Engineer: Which surface of the target does this nanobody cover?

Analyst: A largely acidic patch on a thiamine-binding protein domain-containing protein from Acidaminobacter, made up of helices, neighboring loops and a short stretch of strand. All structures and binding effects here are computed predictions, not laboratory measurements.

Engineer: The target sequence is: MSSMGKAAGLVGAQVIFTPVQTSDVEAAVESALKVIHEFPLSIETNAMATLIRGDLETILDMVSALYKAMDSQGVFTLDIRLSNTCGI

The starting nanobody is: DVQLQESGGGLVQAGGSLRLSCAASGSISSFNTVGWWRQAPGKEREFVARIDRSGDTALADSVKGRFTISIDSAENTLALQMNRLKPEDTAVYYCFAVDGSPYWGQGTQVTVSS

Folding the sequences together gives this model.
């Protein structure tokens, strides 16, 4: 819990989903956010990124599910930045 | 797929205790993460507690020292022991499990009267 607890209990992620080659960027972003919101994670979305807090295993499962769901719909880039300093 | 069912909610006076249980149709110890979230009327959902596959636990700061999360592998249940309940703990409590995909229970109401 002490030194191990910060890594195990508090992982942050910045998620940037960028649709490519679509005229309906808003619909693609809404679809991506819908997938993210199905996971048991703390989620804050702003103009720059989606900020996520939760346990590492759940975040990794979310990233996998997001990629697969959006891969079936179109072309995109997906940027994920993980941090063990989240929650500060 | 996976079915989760909460029980143990109800009405309790401030300072009281409740124990929530979550039964799973699959092996609860096989999930990457299992835990509890809650949602009070007019508020965003809020993390409460979780256990990962390694047995590591995390609890929200607002419930640390009052709530305990545990798994009973023999009974295949997840439990949330809630002590020293406060009116701000009033919410619908949802069991969740994640194993590649997220699964949620239907929720159980907890009401703490002052």
């Amino acid at each position: 819990m002490s030194s191990m607890g910060k890594a195990a209990g508090l992982v942050g992620a910045q998620v940037i989903f960028t649709p490519v080659q679509t005229s309906d960027v808003e619909a693609a972003v809404e679809s991506a956010l819908k997938v993210i919101h199905e996971f048991p994670l703390s989620i804050e979305t702003n103009a720059m990124a989606t900020l996520i807090r939760g346990d590492l295993e759940t975040i990794l499962d979310m990233v996998s599910a997001l990629y697969k769901a959006m891969d079936s719909q179109g072309v995109f880039t997906l940027d994920i930045r993980l941090s063990n300093t989240c929650g500060i | 797929d996976v079915q989760l069912q909460e029980s143990g909610g109800g009405l309790v006076q401030a300072g009281g205790s409740l124990r929530l249980s979550c039964a799973a149709s699959g092996s609860i110890s096989s999930f990457n993460t299992v835990g509890w979230w809650r949602q009070a009327p007019g508020k965003e959902r809020e993390f409460v507690a979780r256990i990962d596959r390694s047995g590591d636990t995390a609890l929200a700061d607002s419930v640390k020292g009052r709530f305990t999360i545990s798994i009973d592998s023999a009974e295949n249940t997840l439990a949330l022991q809630m002590n020293r309940l406060k009116p701000e703990d009033t919410a619908v409590y949802y069991c969740f499990a994640v194993d590649g995909s997220p699964y949620w229970g239907q929720g159980t109401q907890v009401t703490v009267s002052s």

Numbering is sequential along each chain, with no antibody scheme. What happens with G100K and P102S together in CDR3?

Analyst: The binder's Gly100 makes a backbone hydrogen bond to target Asp61, and Pro102 rests against target Glu38 and Phe39. Predicted affinity falls sharply. No reliable binding pose emerges, and this step cannot separate the two substitutions.

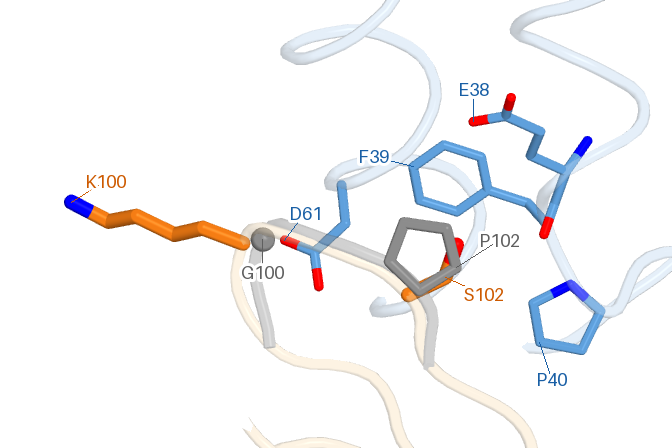
G100K and P102S are laid onto the earlier pose, with old side chains gray, new ones orange, and target Glu38, Phe39, Pro40 and Asp61 blue. Each close-up shows one of several predicted models, with close polar atoms joined by dashes; some don't hold up in repeat predictions, and the text doesn't count them.

Engineer: What about T33N in CDR1?

Analyst: Thr33 hydrogen-bonds to target Asp55 and Thr58 and lies against Asp55. Predicted affinity is about unchanged. Asparagine keeps those contacts, probably because it too is small and polar, though the hydrogen bonds from binder Asn32 to target Asp61 and from binder Arg50 to the target's Ala8 backbone disappear. The substitution is not carried forward.

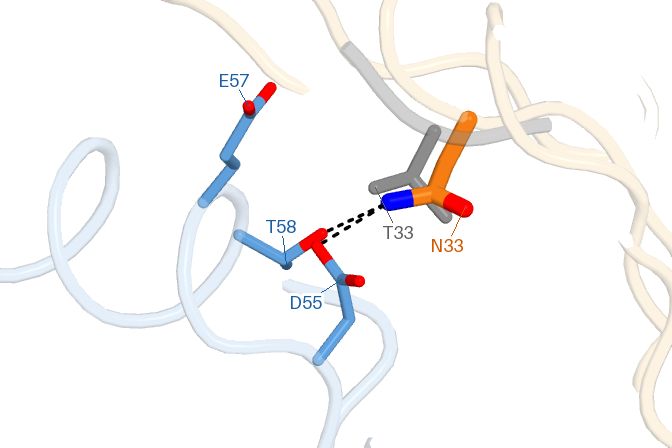
T33N is shown with target Asp55, Glu57 and Thr58.

Engineer: And P102S alone?

Analyst: This replaces the ring lying against target Glu38 and Phe39. The variant underperforms badly in silico, with no dependable pose. Serine is thus enough to cause a large loss, perhaps by giving up both nonpolar contact and proline's restraint on the loop.

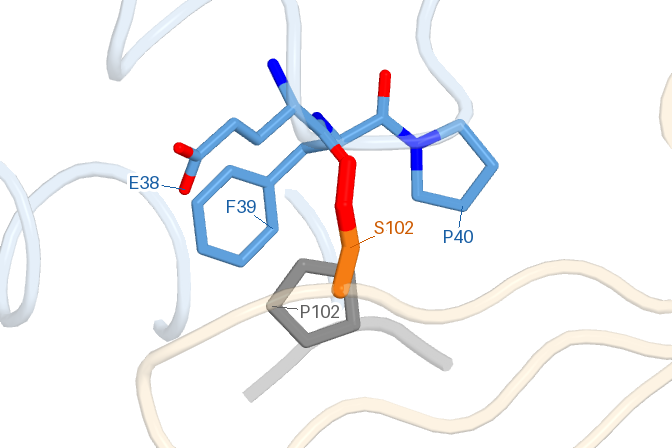
P102S appears beside target Glu38, Phe39 and Pro40.

Engineer: How do D99A and G100R fare in CDR3?

Analyst: Asp99 only grazes target Asp61, the partner of Gly100's backbone. The pair is predicted to destabilize the complex. Removing an acid and adding a base might seem to suit an acidic surface, but the pose becomes too uncertain to show any new contact.

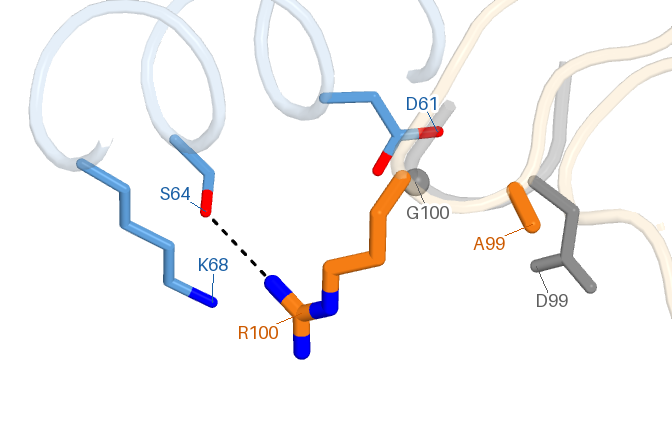
D99A and G100R are drawn with target Asp61, Ser64 and Lys68.

Engineer: What comes of N32E in CDR1 with S101L in CDR3?

Analyst: Asn32 hydrogen-bonds to target Asp61, and Ser101 brushes target Phe39. Predicted affinity rises sharply, making this the best design so far, and both substitutions carry forward. Glu32 lies against target Glu57, close to the like charges of that residue and Asp61, while Leu101 lightly touches target Phe39 and Ala65. Elsewhere, binder Thr33 and Arg50 lose their hydrogen bonds to target Asp55 and Ala8, respectively, and binder Val98 loses its packing against Asp61. These contacts do not explain the gain. Leucine may suit its nonpolar neighbors, but neither substitution can be credited alone.

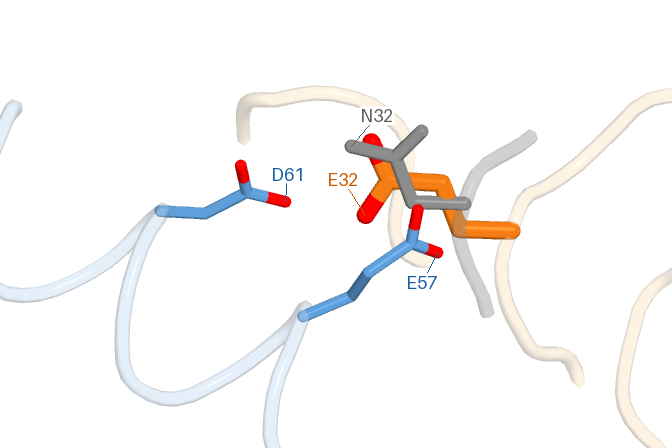
N32E is shown with target Glu57 and Asp61.

Engineer: From that design, what do G100F and P102V do?

Analyst: Gly100 still bonds to target Asp61, and Pro102 still meets target Glu38 and Phe39. The combination is predicted to be very harmful. No convincing pose remains, possibly because the loop cannot keep its shape without its glycine or its proline.

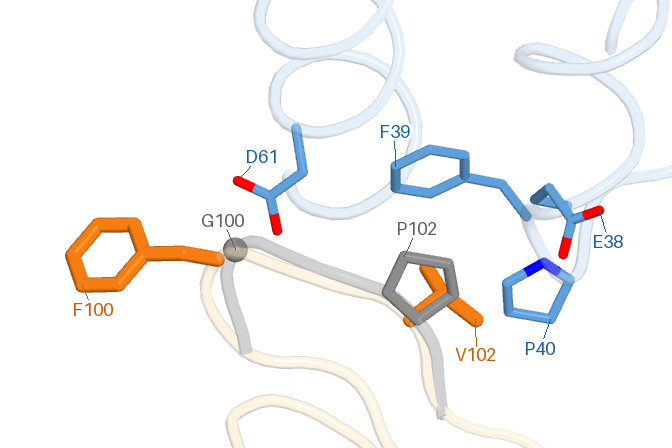
G100F and P102V are overlaid on the earlier pose near target Glu38, Phe39, Pro40 and Asp61.

Engineer: And T33V with V98A?

Analyst: Thr33 now only skims target Asp55 and Thr58, while Val98 in CDR3 sits against target Pro40. This step underperforms by a wide margin in silico. The nanobody docks differently, with Ala98 still on Pro40 and Val33 lacking any lasting contact. Losing either threonine's hydroxyl or the bulk at position 98 could be responsible.

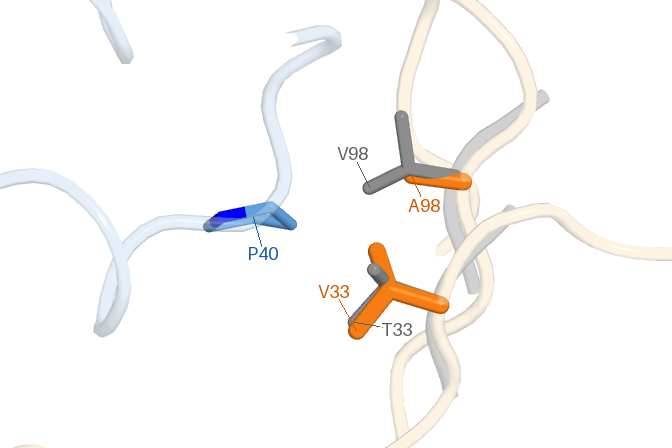
T33V and V98A appear with target Pro40, the old binder laid onto the new pose.

Engineer: What does an aromatic ring do, with P102Y?

Analyst: It takes the place of proline against target Glu38 and Phe39. Predicted affinity falls steeply, and the binder cannot be placed with confidence. Tyrosine offers more surface, but presumably cannot shape the backbone as proline does.

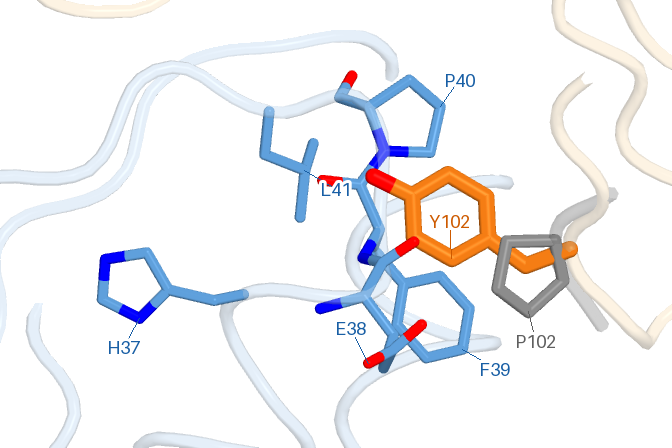
P102Y is laid onto the earlier pose beside target His37 through Leu41.

Engineer: How about G100S with P102L?

Analyst: The old residues supply the backbone bond to target Asp61 and the packing against target Glu38 and Phe39. Replacing them is predicted to destabilize the complex severely, leaving no trustworthy pose. Losing proline may be sufficient, so serine's share is unknown.

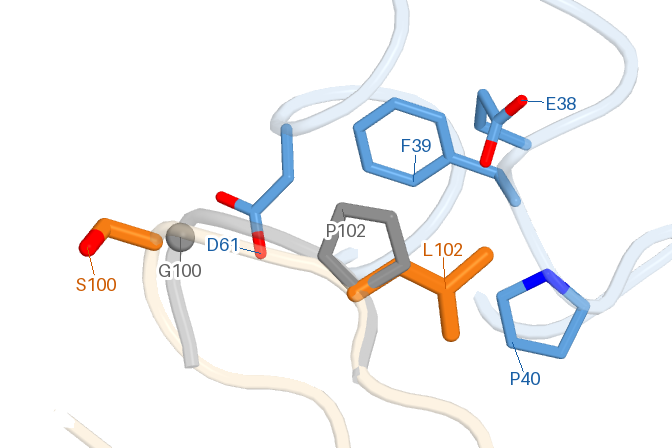
G100S and P102L are overlaid on the earlier pose with target Glu38, Phe39, Pro40 and Asp61.

Engineer: And their neighbors, D99N with L101F?

Analyst: Asp99 has only glancing contact with target Asp61, as Leu101 does with target Phe39 and Ala65. There is a large fall in predicted affinity. Asn99 has no persistent partner, Phe101 just brushes Phe39, and binder Val98 regains its contact with Asp61. Such small shifts do not account for the loss.

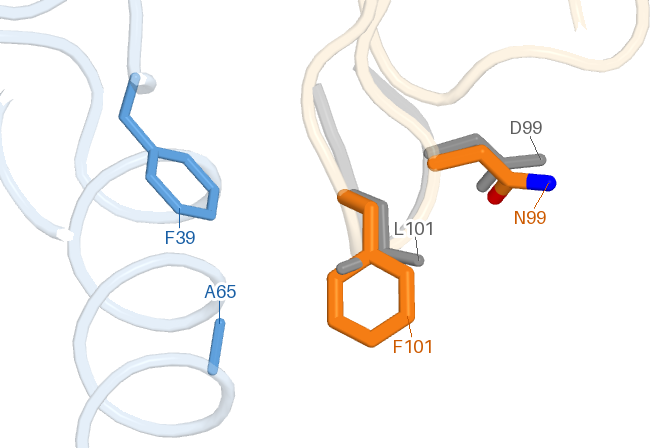
D99N and L101F are drawn with target Phe39 and Ala65.

Engineer: What does P102T give?

Analyst: It puts a small, branched, polar residue where proline meets target Glu38 and Phe39. The variant underperforms in silico. In an altered pose, Thr102 touches target Pro40 and hydrogen-bonds to its backbone, which apparently does not make up for proline's fit.

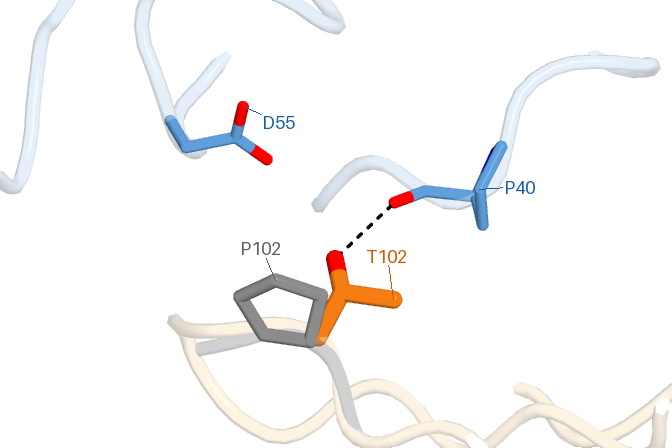
P102T appears with target Pro40 and Asp55, the old binder laid onto the new pose.

Engineer: What if T33N is paired with G100F?

Analyst: Thr33 lightly touches target Asp55 and Thr58, and Gly100's backbone bonds to target Asp61. The pair is predicted to be highly harmful, and no clear pose results. The earlier tolerance of T33N casts suspicion on the bulky phenylalanine, but that was in the starting design, so the cause stays uncertain.

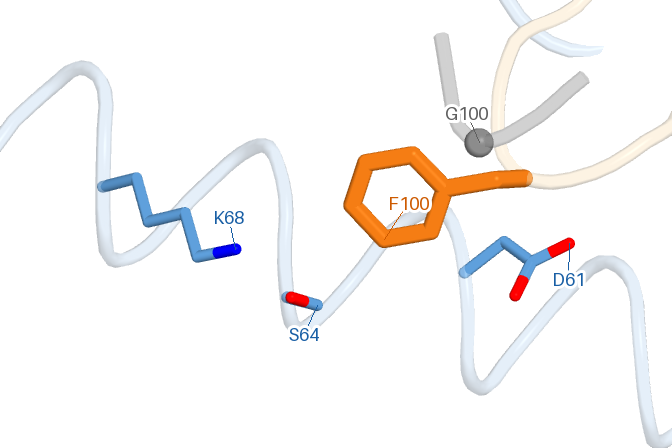
G100F is shown with target Asp61, Ser64 and Lys68.

Engineer: And a positive charge, with P102R?

Analyst: Proline's partners on the target are Phe39 and the acidic Glu38. Predicted affinity falls a long way. There is no reliable pose to support a salt bridge, suggesting that shape matters more here than complementary charge.

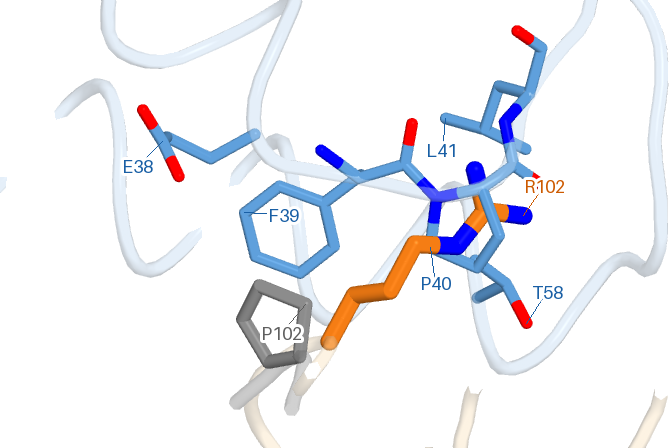
P102R is laid onto the earlier pose near target Glu38 through Leu41 and Thr58.

Engineer: How does T33H fare?

Analyst: Thr33 sits just within reach of target Asp55 and Thr58. Histidine is predicted to destabilize the complex greatly. The pose is unresolved, perhaps because the ring needs more room than this position offers.

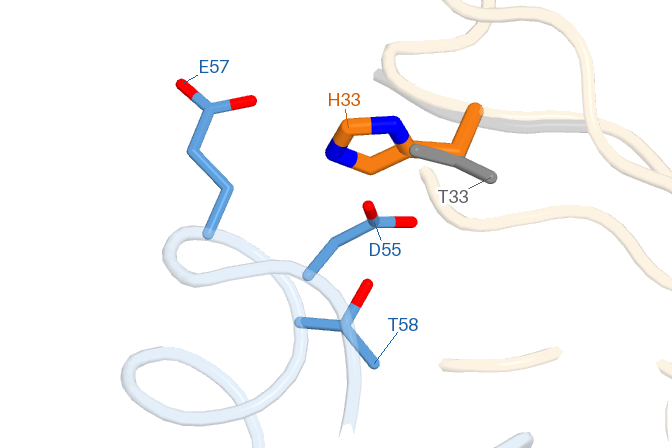
T33H is overlaid on the earlier pose with target Asp55, Glu57 and Thr58.

Engineer: What about D52L in CDR2?

Analyst: Asp52 has no consistent contact with the target. The variant outperforms the best design so far in silico, so D52L is kept. Leu52 rests against target Asp55, while binder Glu32 stops packing against target Glu57. A plausible reason is that leucine adds contact surface while removing a negative charge near Asp55.

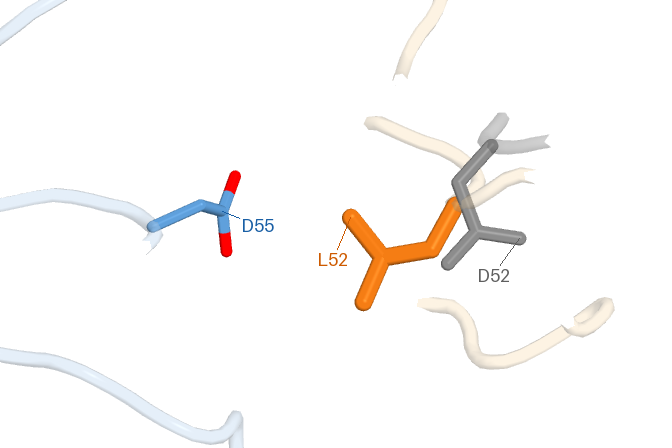
D52L is drawn beside target Asp55.

Engineer: With that in place, what does T33L do?

Analyst: Thr33 still grazes target Asp55 and Thr58. Leucine underperforms heavily in silico and gives no credible pose. Being larger and nonpolar, it may fit poorly beside these polar residues.

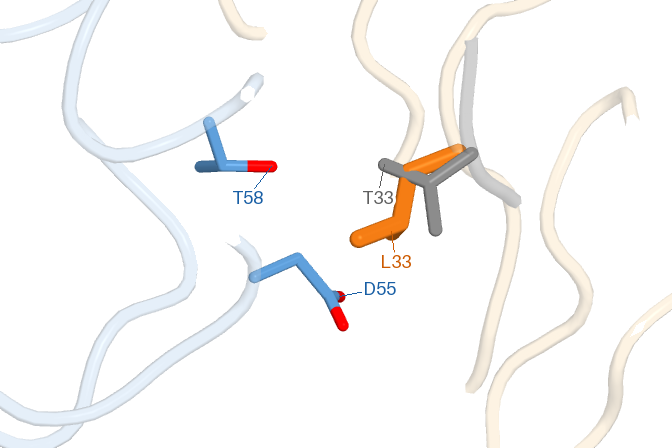
T33L is laid onto the earlier pose beside target Asp55 and Thr58.

Engineer: And T33Y together with P102Y?

Analyst: Threonine skims target Asp55 and Thr58, and proline leans on target Glu38 and Phe39. Predicted affinity falls drastically, with no dependable placement of the binder. That fits the earlier result for P102Y, though Tyr33's own effect is not isolated.

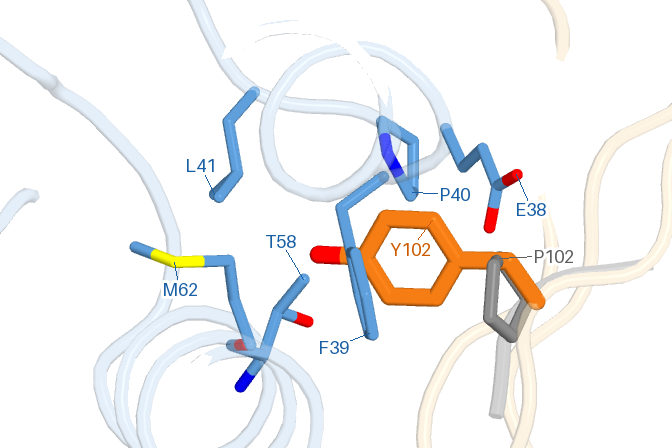
P102Y is overlaid on the earlier pose near target Glu38 through Leu41, Thr58 and Met62.

Engineer: What happens with P102I?

Analyst: The side chain facing target Glu38 and Phe39 stays nonpolar. The substitution is predicted to be very harmful, and the pose is uncertain. Hydrophobicity alone seems unable to stand in for proline's ring.

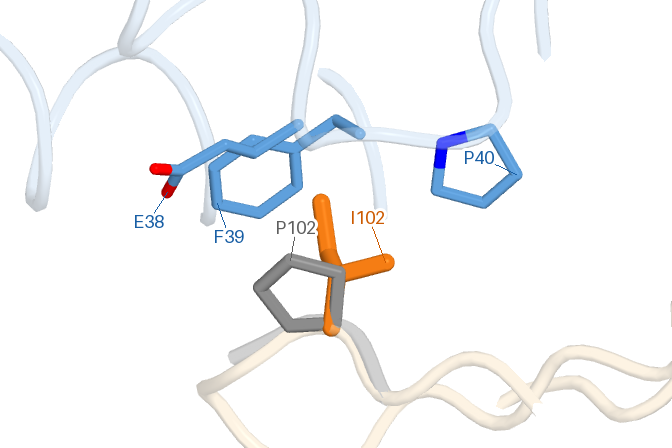
P102I is laid onto the earlier pose with target Glu38, Phe39 and Pro40.

Engineer: And L59D in CDR2?

Analyst: Leu59 makes no sustained contact with the target. The substitution is predicted to be harmless but brings no clear gain, and it is not kept. Asp59 finds no steady partner either, probably because the position lies outside the interface.

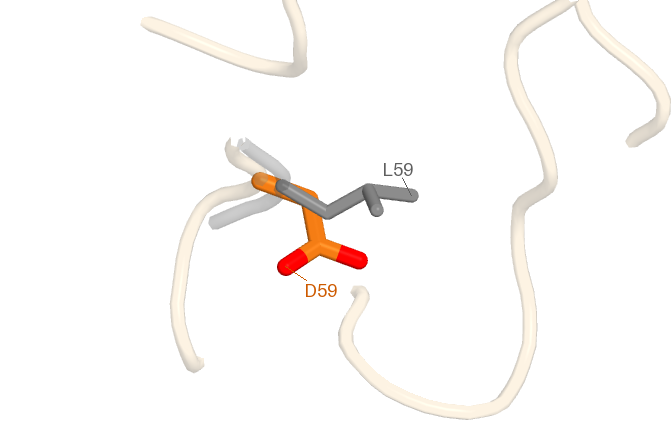
L59D is shown with no target residue near enough to draw.

Engineer: Which design is best overall?

Analyst: The one carrying N32E, D52L and S101L. It far outperforms the starting nanobody in silico, although its interface is predicted with only moderate confidence.

Its sequence is: DVQLQESGGGLVQAGGSLRLSCAASGSISSFETVGWWRQAPGKEREFVARILRSGDTALADSVKGRFTISIDSAENTLALQMNRLKPEDTAVYYCFAVDGLPYWGQGTQVTVSS

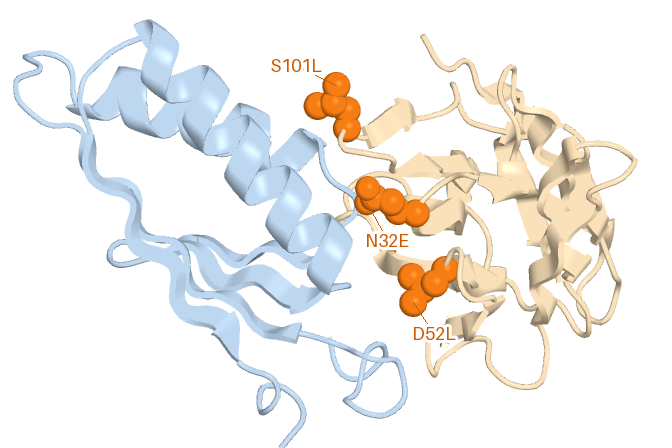
The whole final complex has the target in pale blue and the binder in pale orange, with the N32E, D52L and S101L side chains as orange spheres.

Engineer: So what does this target want from a binder?

Analyst: The predictions favor a nonpolar cluster around target Pro40, formed by binder Trp37, Phe96, Val98 and Trp104. Hydrogen bonds to the target's backbone flank it, from binder Arg45 to His37, Phe39 and Leu41, and from Trp104 to Glu38. Apart from Val98, these binder residues are never varied, so their roles are inferred from contacts.

In CDR3, the clearest preference is for Pro102 against target Glu38 and Phe39. Gly100, with its backbone bond to target Asp61, also looks worth keeping, though it never changes alone. Near target Asp55, the predictions favor a small polar residue at binder position 33 and leucine over aspartate at 52, alongside a salt bridge from binder Arg50. Glu32 and Leu101 are favored as a pair, despite the acids near Glu32.

The predictions argue against replacing Pro102, putting bulky side chains at 33 or 100, and adding positive charge to CDR3 simply because the target surface is acidic.